# Exploring a minibinder interface with a Toprim domain protein

The target, a Toprim domain-containing protein from Sphaeropleales: MVFSCLPWQQQQPGSEAGLPTLDSIVLVEGDQDQRAVARAVNAPVYVCDGTRVLKEHVKPELAMLQQLGRPLVVLTDPDERGRELRLHLEAAMGPLLHAFVPEPAAAALVDGPVHGVGNRGIEHVVPVGVQQALKGARLSFAADRQVWGMERLRELRLANAYDDADGVVHGPGGAADRRRQLCALLGLGRCSGAQLLTALNRFFDEETVMAALAQLATA

The starting design, a 93-residue minibinder: NKKLKSFWKILKIFVRVLIKFAKSIKNISKEEKKLLKEMKKIIKKGGSGDEDAIKKLMKILKKFFKISNNPAFDSFKELFKKIQKKYKEILKQ

Folding the sequences together gives this model.
């Protein structure tokens, strides 16, 4: 099961009559993401068009969204661009709900796009996976929250181990692999230690992170 | 005139966001699609911002929310009520 992300790769045709209604406005990166959400829920969707949403002349549209009186939920691809968009929207709009689409921990250990597995963006997620992500959306924390630091990540073996006086680098199954697996379970995509630190402080309560880490211990 | 110019900007933003949302709505009627297309045409004329453009757009929006039964547009309908109130205040001047 090297490339298996069962909720992401299963084809489930959404019935228009049977789609749940979401009382939120969903903010996504592009048109393909909009189509993925539309197959999963009845909800209004705002397409950010990547970095276009960051321009000064778009800020009034974001302010208009906040005046509509519905919860705002961000859903992006699990990659660097998606994580950057989440942070930029937070800077422009204040705290938002964030939906993440997790992957199996084993899938995180496969390097790059390999035979038989395509893009892992939300356009490839089956409708029930998108529904679960949106139902589990959570409010972001304050930008200055610092429950997590690099020292703590190293202690949990999620960042490079410190050399002691003689220096030792751990081999396979070390910090990088554990970090990839945690990020998969949290729906973050591949992160550097710094990117993971930022995401943990901004988007996840400590209980959620520790529960995901416990899953790695039992695997 | 400054108030009317500012109102035109707000109205254009409202319509632009409404059109973007309409892309995600599967069961938009032919009548609703026609009205959205007319709104798009009016705001694409650019920044003329004259009273005739505003009047036409307000009329089309009123018609759109009168015929629409889709709950996805309920928040827009409520916001439009606030926009209508502001328009009436401007017209009193």
């Amino acid at each position: 099961m090297v490339f298996s992300c069962l909720p992401w790769q299963q084809q489930q045709p959404g019935s228009e009559a049977g789609l749940p209604t979401l009382d939120s406005i969903v903010l996504v990166e592009g048109d393909q993401d909009q189509r993925a959400v539309a197959r999963a829920v009845n909800a209004p969707v705002y397409v950010c068009d990547g970095t276009r949403v960051l321009k000064e002349h778009v800020k009034p549209e974001l302010a208009m969204l906040q005046q509509l009186g519905r919860p705002l939920v961000v859903l992006t691809d699990p990659d660097e661009r998606g994580r950057e968009l989440r942070l930029h929207l937070e800077a422009a709009m204040g705290p938002l709900l964030h939906a993440f689409v997790p992957e199996p921990a084993a899938a995180a250990l496969v390097d790059g796009p390999v035979h038989g597995v395509g893009n892992r963006g939300i356009e490839h997620v089956v409708p029930v996976g998108v529904q679960q992500a949106l139902k589990g959306a959570r409010l972001s924390f304050a930008a200055d929250r610092q429950v997590w630091g690099m020292e703590r990540l190293r202690e949990l073996r999620l960042a490079n181990a410190y050399d002691d006086a003689d220096g030792v680098v751990h081999g396979p199954g070390g910090a990088a692999d554990r970090r990839r697996q945690l990020c998969a379970l949290l729906g973050l995509g591949r992160c550097s230690g710094a990117q993971l630190l930022t995401a943990l402080n901004r988007f996840f309560d400590e209980e959620t992170v520790m529960a995901a880490l416990a899953q790695l211990a039992t695997a | 005139n400054k108030k009317l110019k500012s109102f035109w900007k707000i109205l254009k933003i409202f319509v632009r966001v409404l059109i973007k949302f309409a892309k995600s709505i599967k069961n938009i009627s032919k009548e609703e699609k026609k009205l959205l297309k007319e709104m798009k045409k009016i705001i694409k004329k650019g920044g003329s911002g004259d009273e005739d453009a505003i009047k036409k757009l307000m009329k089309i929006l009123k018609k759109f929310f009168k015929i629409s039964n889709n709950p996805a547009f309920d928040s827009f309908k409520e916001l439009f009520k606030k926009i209508q109130k502001k328009y009436k205040e401007i017209l009193k001047q």

The binder's first and fourth helices face a largely nonpolar patch on the target, formed by helical residues Pro60, Met64 and Leu68, strand residues Ile25, Val45 and Tyr46, and Pro44 in a loop. The target's Glu61 and Arg70 add charge. All structures and binding effects here are predicted by computation, not measured in a laboratory.

## The paired helices at the nonpolar patch

The first variant has isoleucine in place of the binder's Val17, which rests against the target's Glu61 and Met64. No effect on affinity is expected, and the starting design remains the running best. Ile17 also reaches the target's Leu65, so an extra methyl group seems to fit without adding much.

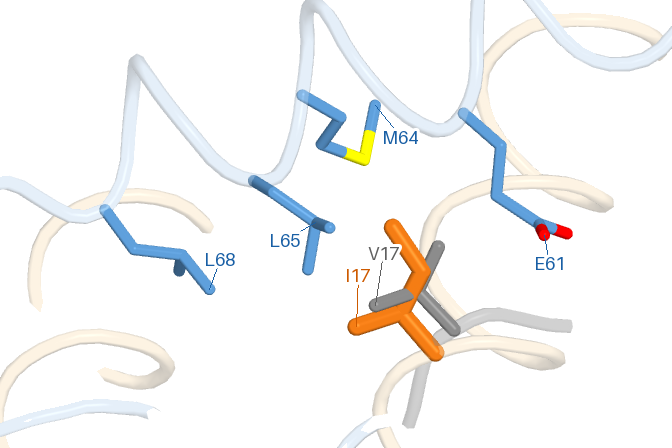
Isoleucine in place of binder Val17 near target Glu61, Met64, Leu65 and Leu68, with the old side chain gray, the new one orange and target residues blue. Dashes in these pictures mark polar contacts in a single prediction; only those that persist from model to model count as bonds in the text.

Next, the binder takes isoleucine in place of Ser75 and tryptophan in place of Phe76. Both original residues touch the target's Leu68, and the serine also hydrogen-bonds to its backbone and meets Arg70. This variant's predicted binding underperforms the running best. The binder repositions, with Ile75 against the target's Asp23, Pro44 and Arg70, and Trp76 against Pro44. Both leave Leu68, perhaps because of added bulk or the lost hydroxyl, but neither replacement can be singled out.

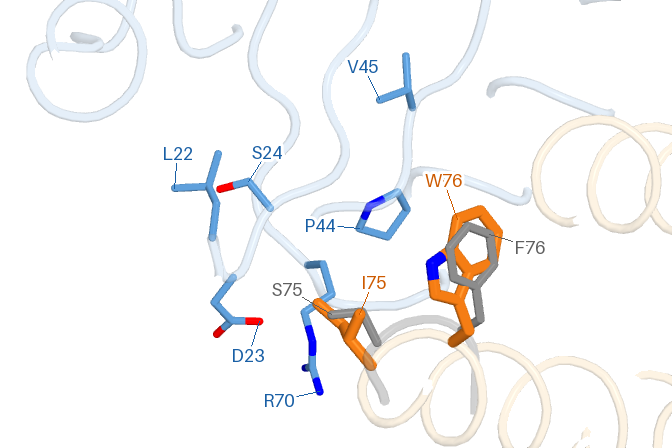
Isoleucine and tryptophan in place of binder Ser75 and Phe76 near target Asp23, Pro44 and Arg70, with the old binder laid onto the new pose.

Another variant has only lysine in place of Phe76, the binder ring beside target Leu68. It may well bind far less tightly than the running best, and no reliable arrangement of the complex emerges. A charge is probably costly to bury against leucine.

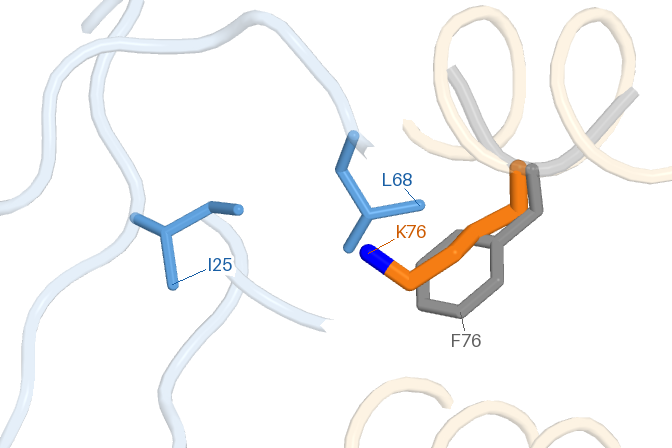
Lysine in place of binder Phe76, laid onto the earlier pose near target Ile25 and Leu68.

The binder now receives phenylalanine in place of Val17, next to target Glu61 and Met64, and serine in place of Ala72, which grazes target Pro44 and Arg70. After these replacements, the predicted affinity is lower. The binder shifts, bringing Phe17 against the target's Pro44, Val45, Tyr46 and Leu65, while Ser72 brushes Asn42. Binder Lys20 loses its salt bridge to target Glu61. The ring may be too large for the original fit, although the serine could contribute.

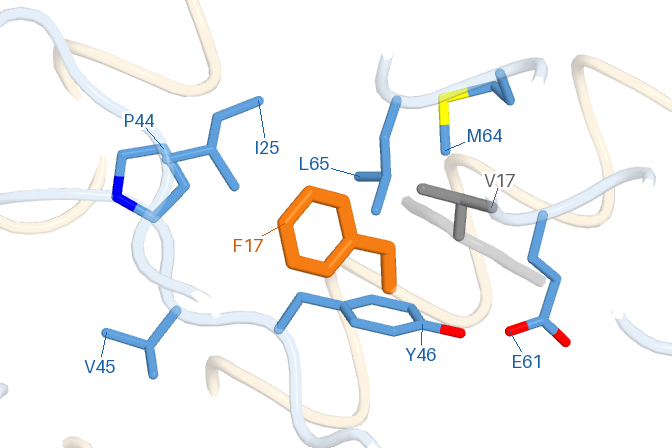
Phenylalanine in place of binder Val17 among target Pro44, Val45, Tyr46, Glu61, Met64 and Leu65.

With phenylalanine in place of the binder's Leu79, which lies against target Met64, Gln67 and Leu68, the expected effect on affinity is negligible. The ring keeps the same partners, suggesting that either hydrophobic side chain covers this surface adequately. Leu79 stays.

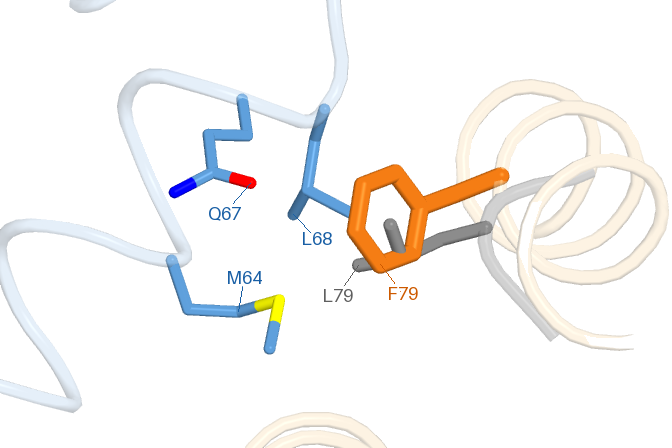
Phenylalanine in place of binder Leu79 beside target Met64, Gln67 and Leu68.

## The first helix around target Glu61

Binder Lys20 lies along the target's Tyr46 and forms a salt bridge with Glu61. With tyrosine in place of this lysine, predicted binding falls far short of the running best, and the binder has no dependable placement. Tyrosine cannot supply the positive charge, and its rigid ring may fit poorly where a flexible chain lay.

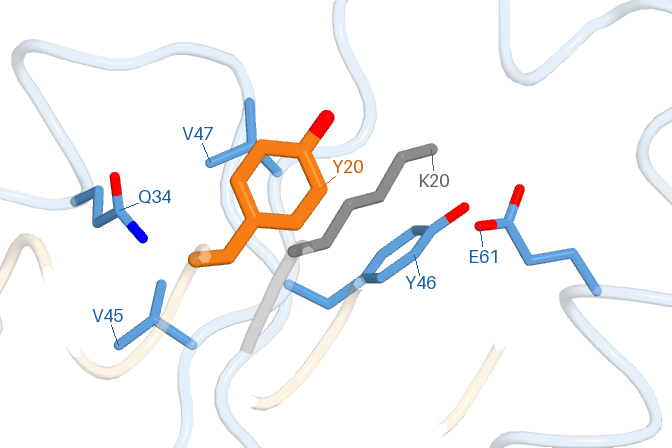
Tyrosine in place of binder Lys20 near target Tyr46, Val47 and Glu61.

The next variant has phenylalanine in place of binder Ile13, which contacts target Pro60, Glu61 and Met64. Taken alone, this replacement is predicted to leave the binder holding much less tightly. The modelled docking becomes uncertain, plausibly because the ring crowds the target helix.

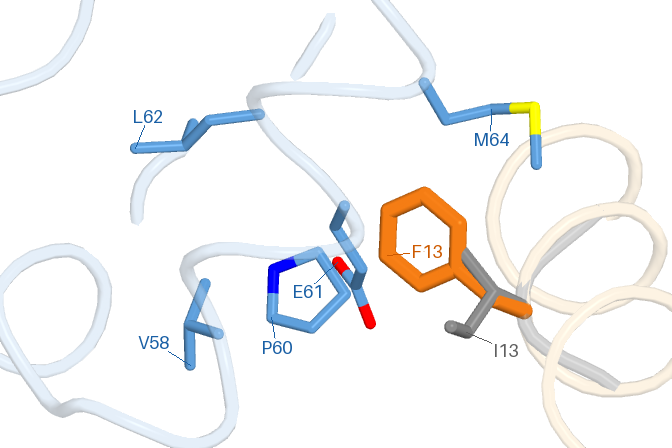
Phenylalanine in place of binder Ile13, laid onto the earlier pose near target Pro60, Glu61 and Met64.

After threonine is put in place of the same Ile13, the predicted affinity is higher, and this variant becomes the running best. Thr13 still touches target Pro60, Glu61 and Met64, so the contacts alone do not explain the gain. Together with the phenylalanine result, it suggests that a smaller, partly polar side chain suits this spot beside a glutamate.

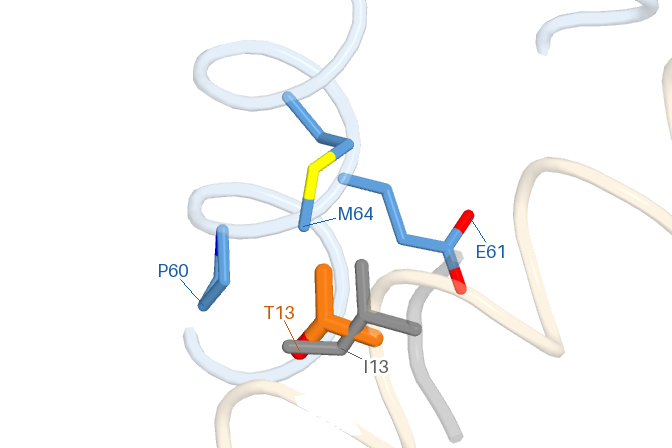
Threonine in place of binder Ile13 beside target Pro60, Glu61 and Met64.

## Around target Met64, Leu68 and Arg70

The Thr13 design receives glutamine in place of both Ile10, which skims target Met64, and Ala72, which here has no lasting target contact. The predicted effect on affinity is beneficial, and both replacements carry forward. Gln10 remains marginal, while Gln72 forms backbone and side-chain hydrogen bonds with the target's Arg70. Binder Ser75 gives up its own hydrogen bond to that arginine, and binder Lys23 loses one to target Gln34. Glutamine's longer polar reach at position 72 may help, but the two replacements are not tested separately.

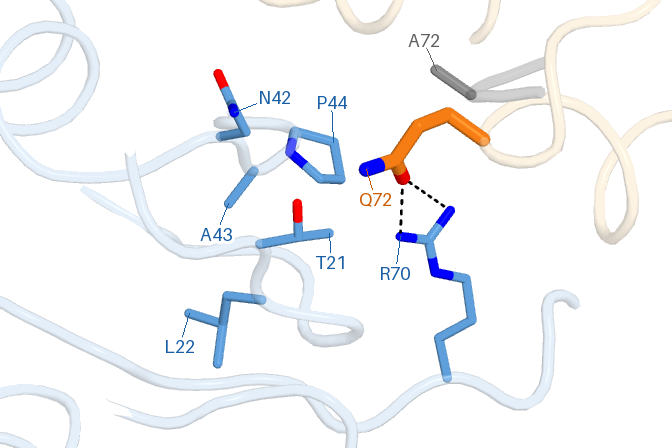
Glutamine in place of binder Ala72 near target Asn42, Ala43, Pro44 and Arg70.

Then comes leucine in place of binder Phe76, still against target Leu68. This variant's modelled binding outperforms the running best, which it replaces. Leu76 keeps that contact. Binder Phe21 now reaches target Leu65 and Leu68, and binder Lys20 hydrogen-bonds to the backbone of target Val47. In exchange, binder Val17 leaves target Met64, and binder Ser24 loses its contact with target Pro44 and its hydrogen bond to Val45. Leucine probably preserves the nonpolar character that lysine lacks while letting its neighbors settle differently.

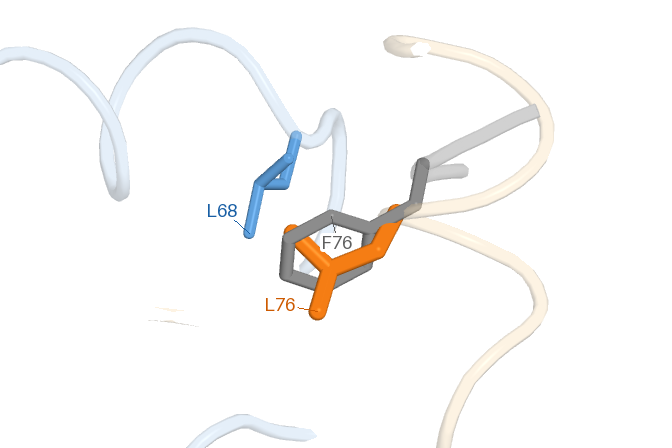
Leucine in place of binder Phe76 beside target Leu68.

On this background, phenylalanine again goes in place of binder Leu79, now touching target Met64 and Leu68. The variant may well bind as tightly as the running best. Phe79 adds contact with target Gln67, but binder Ser75 loses touch with Leu68, possibly an even trade. The leucine is kept.

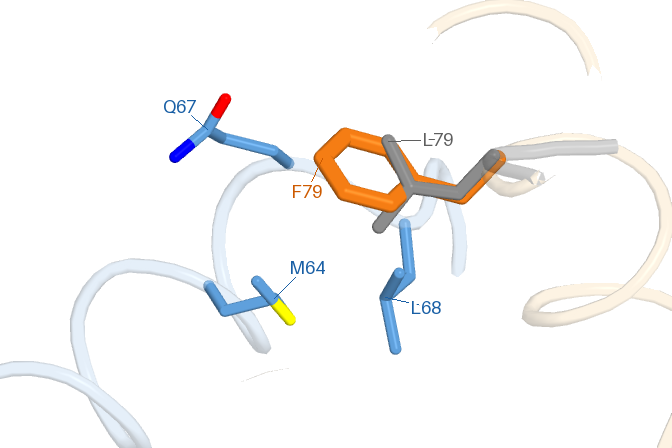
Phenylalanine in place of binder Leu79 near target Met64, Gln67 and Leu68.

A further variant combines phenylalanine in place of that Leu79 with isoleucine in place of binder Val17, which now touches only target Glu61. Afterward, the predicted affinity is about the same, and neither is retained. Ile17 extends to target Met64 and Leu65, and Phe79 to Gln67, while binder Lys26 loses its salt bridge to target Glu16. As with each replacement alone, wider contact brings no evident advantage.

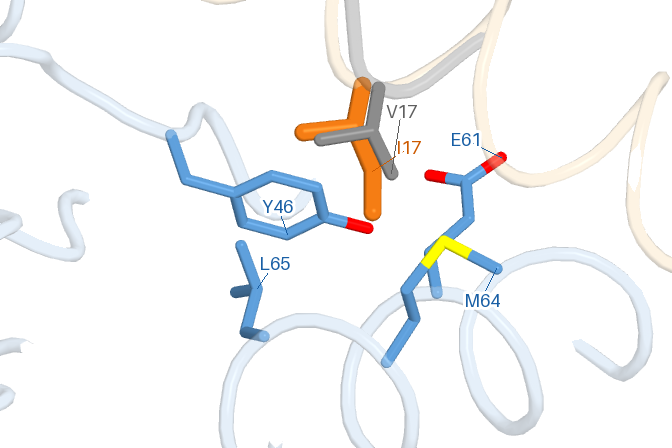
Isoleucine in place of binder Val17 near target Tyr46, Glu61, Met64 and Leu65.

## The outer surface and the first helix

Lys41, in the binder's second helix, makes no persistent contact with the target. With aspartate in place of it, no effect on affinity is expected, and the running best stands. Asp41 also stays clear, probably too distant for the charge reversal to matter. The salt bridge from binder Lys26 to target Glu16 disappears without apparent cost.

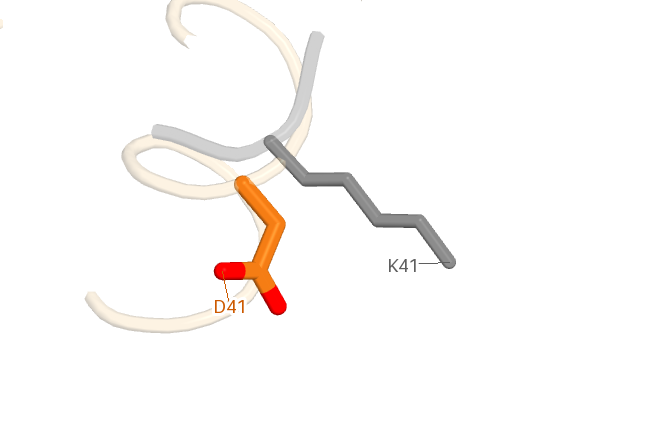
Aspartate in place of binder Lys41, with no target residue close enough to draw.

Alanine in place of Lys85 alters another binder residue outside the interface, in the fourth helix. Predicted binding parallels the running best, so the lysine stays. Ala85 gains no partner, and binder Lys26 again lets go of target Glu16, suggesting that this pairing is dispensable.

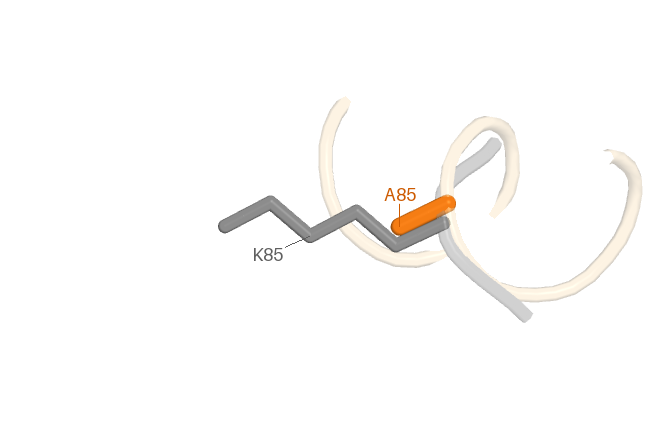
Alanine in place of binder Lys85, with no target residue within drawing range.

The next replacement is histidine in place of binder Phe14, which leans on target Met64. Taken alone, it may well leave binding as tight as in the running best, and it is not adopted. His14 keeps the contact, so a more polar ring appears to serve equally well.

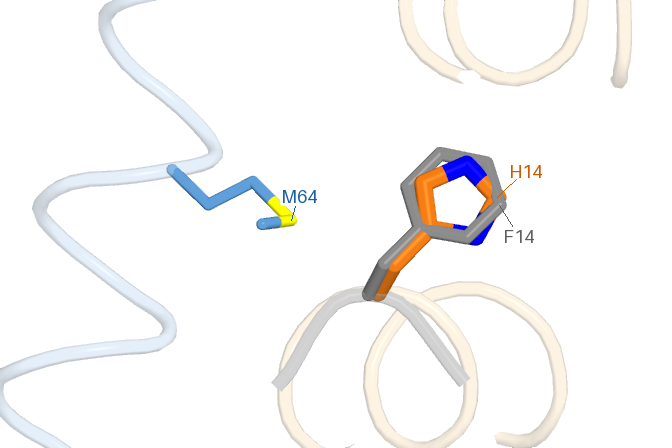
Histidine in place of binder Phe14 beside target Met64.

Binder Phe21 spans the target's Ile25, Pro44, Leu65 and Leu68. After valine is put in place of it, the computed affinity is essentially unchanged, and the phenylalanine stays. Val21 touches only Pro44. However, the binder's Val17 gains target Leu65, its own Ile25 meets target Pro44, and its Ser24 regains a hydrogen bond to the backbone of target Val45. These neighbors may compensate for the missing ring.

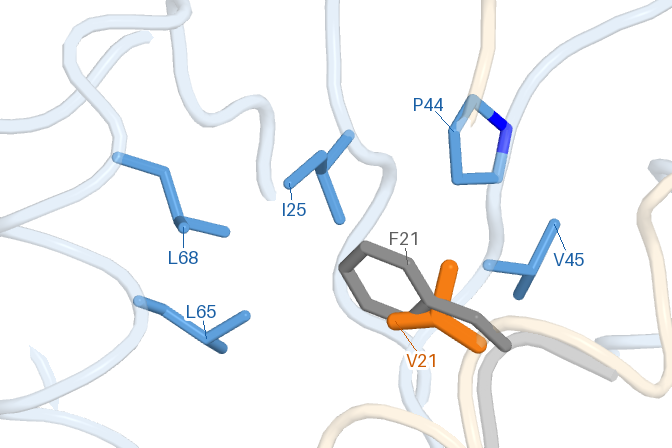
Valine in place of binder Phe21 near target Ile25, Pro44, Val45, Leu65 and Leu68.

In the binder's third helix, glutamate goes in place of Lys63 and serine in place of Lys66, neither of which steadily touches the target. The expected effect on affinity is negligible, and the running best holds. Both new residues remain outside the interface, which likely explains the indifference.

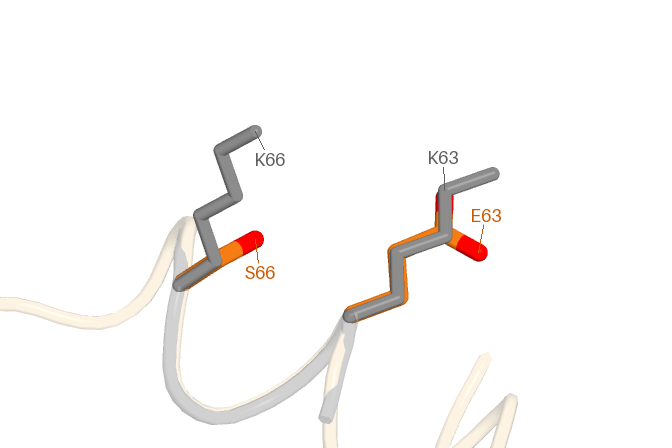
Glutamate and serine in place of binder Lys63 and Lys66, with no target residue near enough to show.

## The assembled interface

The best design overall carries Gln10, Thr13, Gln72 and Leu76: NKKLKSFWKQLKTFVRVLIKFAKSIKNISKEEKKLLKEMKKIIKKGGSGDEDAIKKLMKILKKFFKISNNPQFDSLKELFKKIQKKYKEILKQ

It is predicted to bind far better than the starting design, with a confidently modelled interface.

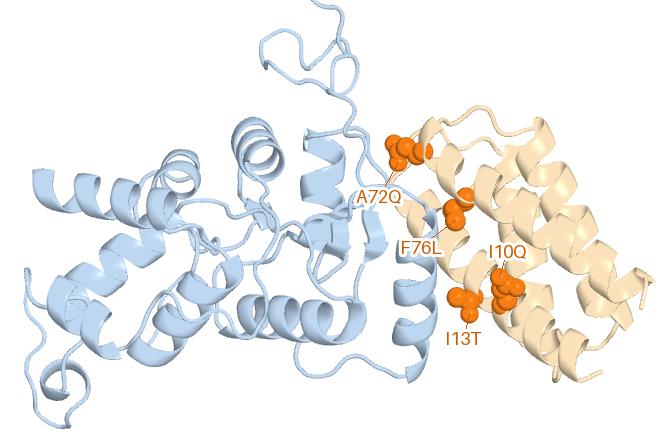
The final complex, with the target pale blue, the binder pale orange and side chains that differ from the start as orange spheres.

The predictions favor moderately sized nonpolar side chains over the target's Met64 and Leu68, with polar groups nearby. Binder position 76 does best with leucine, and position 79 accepts leucine or phenylalanine. Position 13 prefers small threonine beside target Pro60 and Glu61, while position 17 takes valine or isoleucine. Lysine is worth keeping at position 20, where it finally forms salt bridges with target Asp49 and Glu61 and hydrogen bonds with Tyr46 and the Val47 backbone.

Glutamines at binder positions 10 and 72 are favored as a pair, though in the final model Gln72 rests against target Ala43 and Pro44 and its hydrogen bonds to Arg70 do not persist. Binder positions 14 and 21 tolerate histidine and valine respectively, and the distant lysines tested have little predicted influence.

The predictions argue most strongly against phenylalanine at binder position 13, tyrosine at 20 and lysine at 76. Added bulk at 17 or at 75 and 76 also looks risky, though that evidence comes only from paired replacements.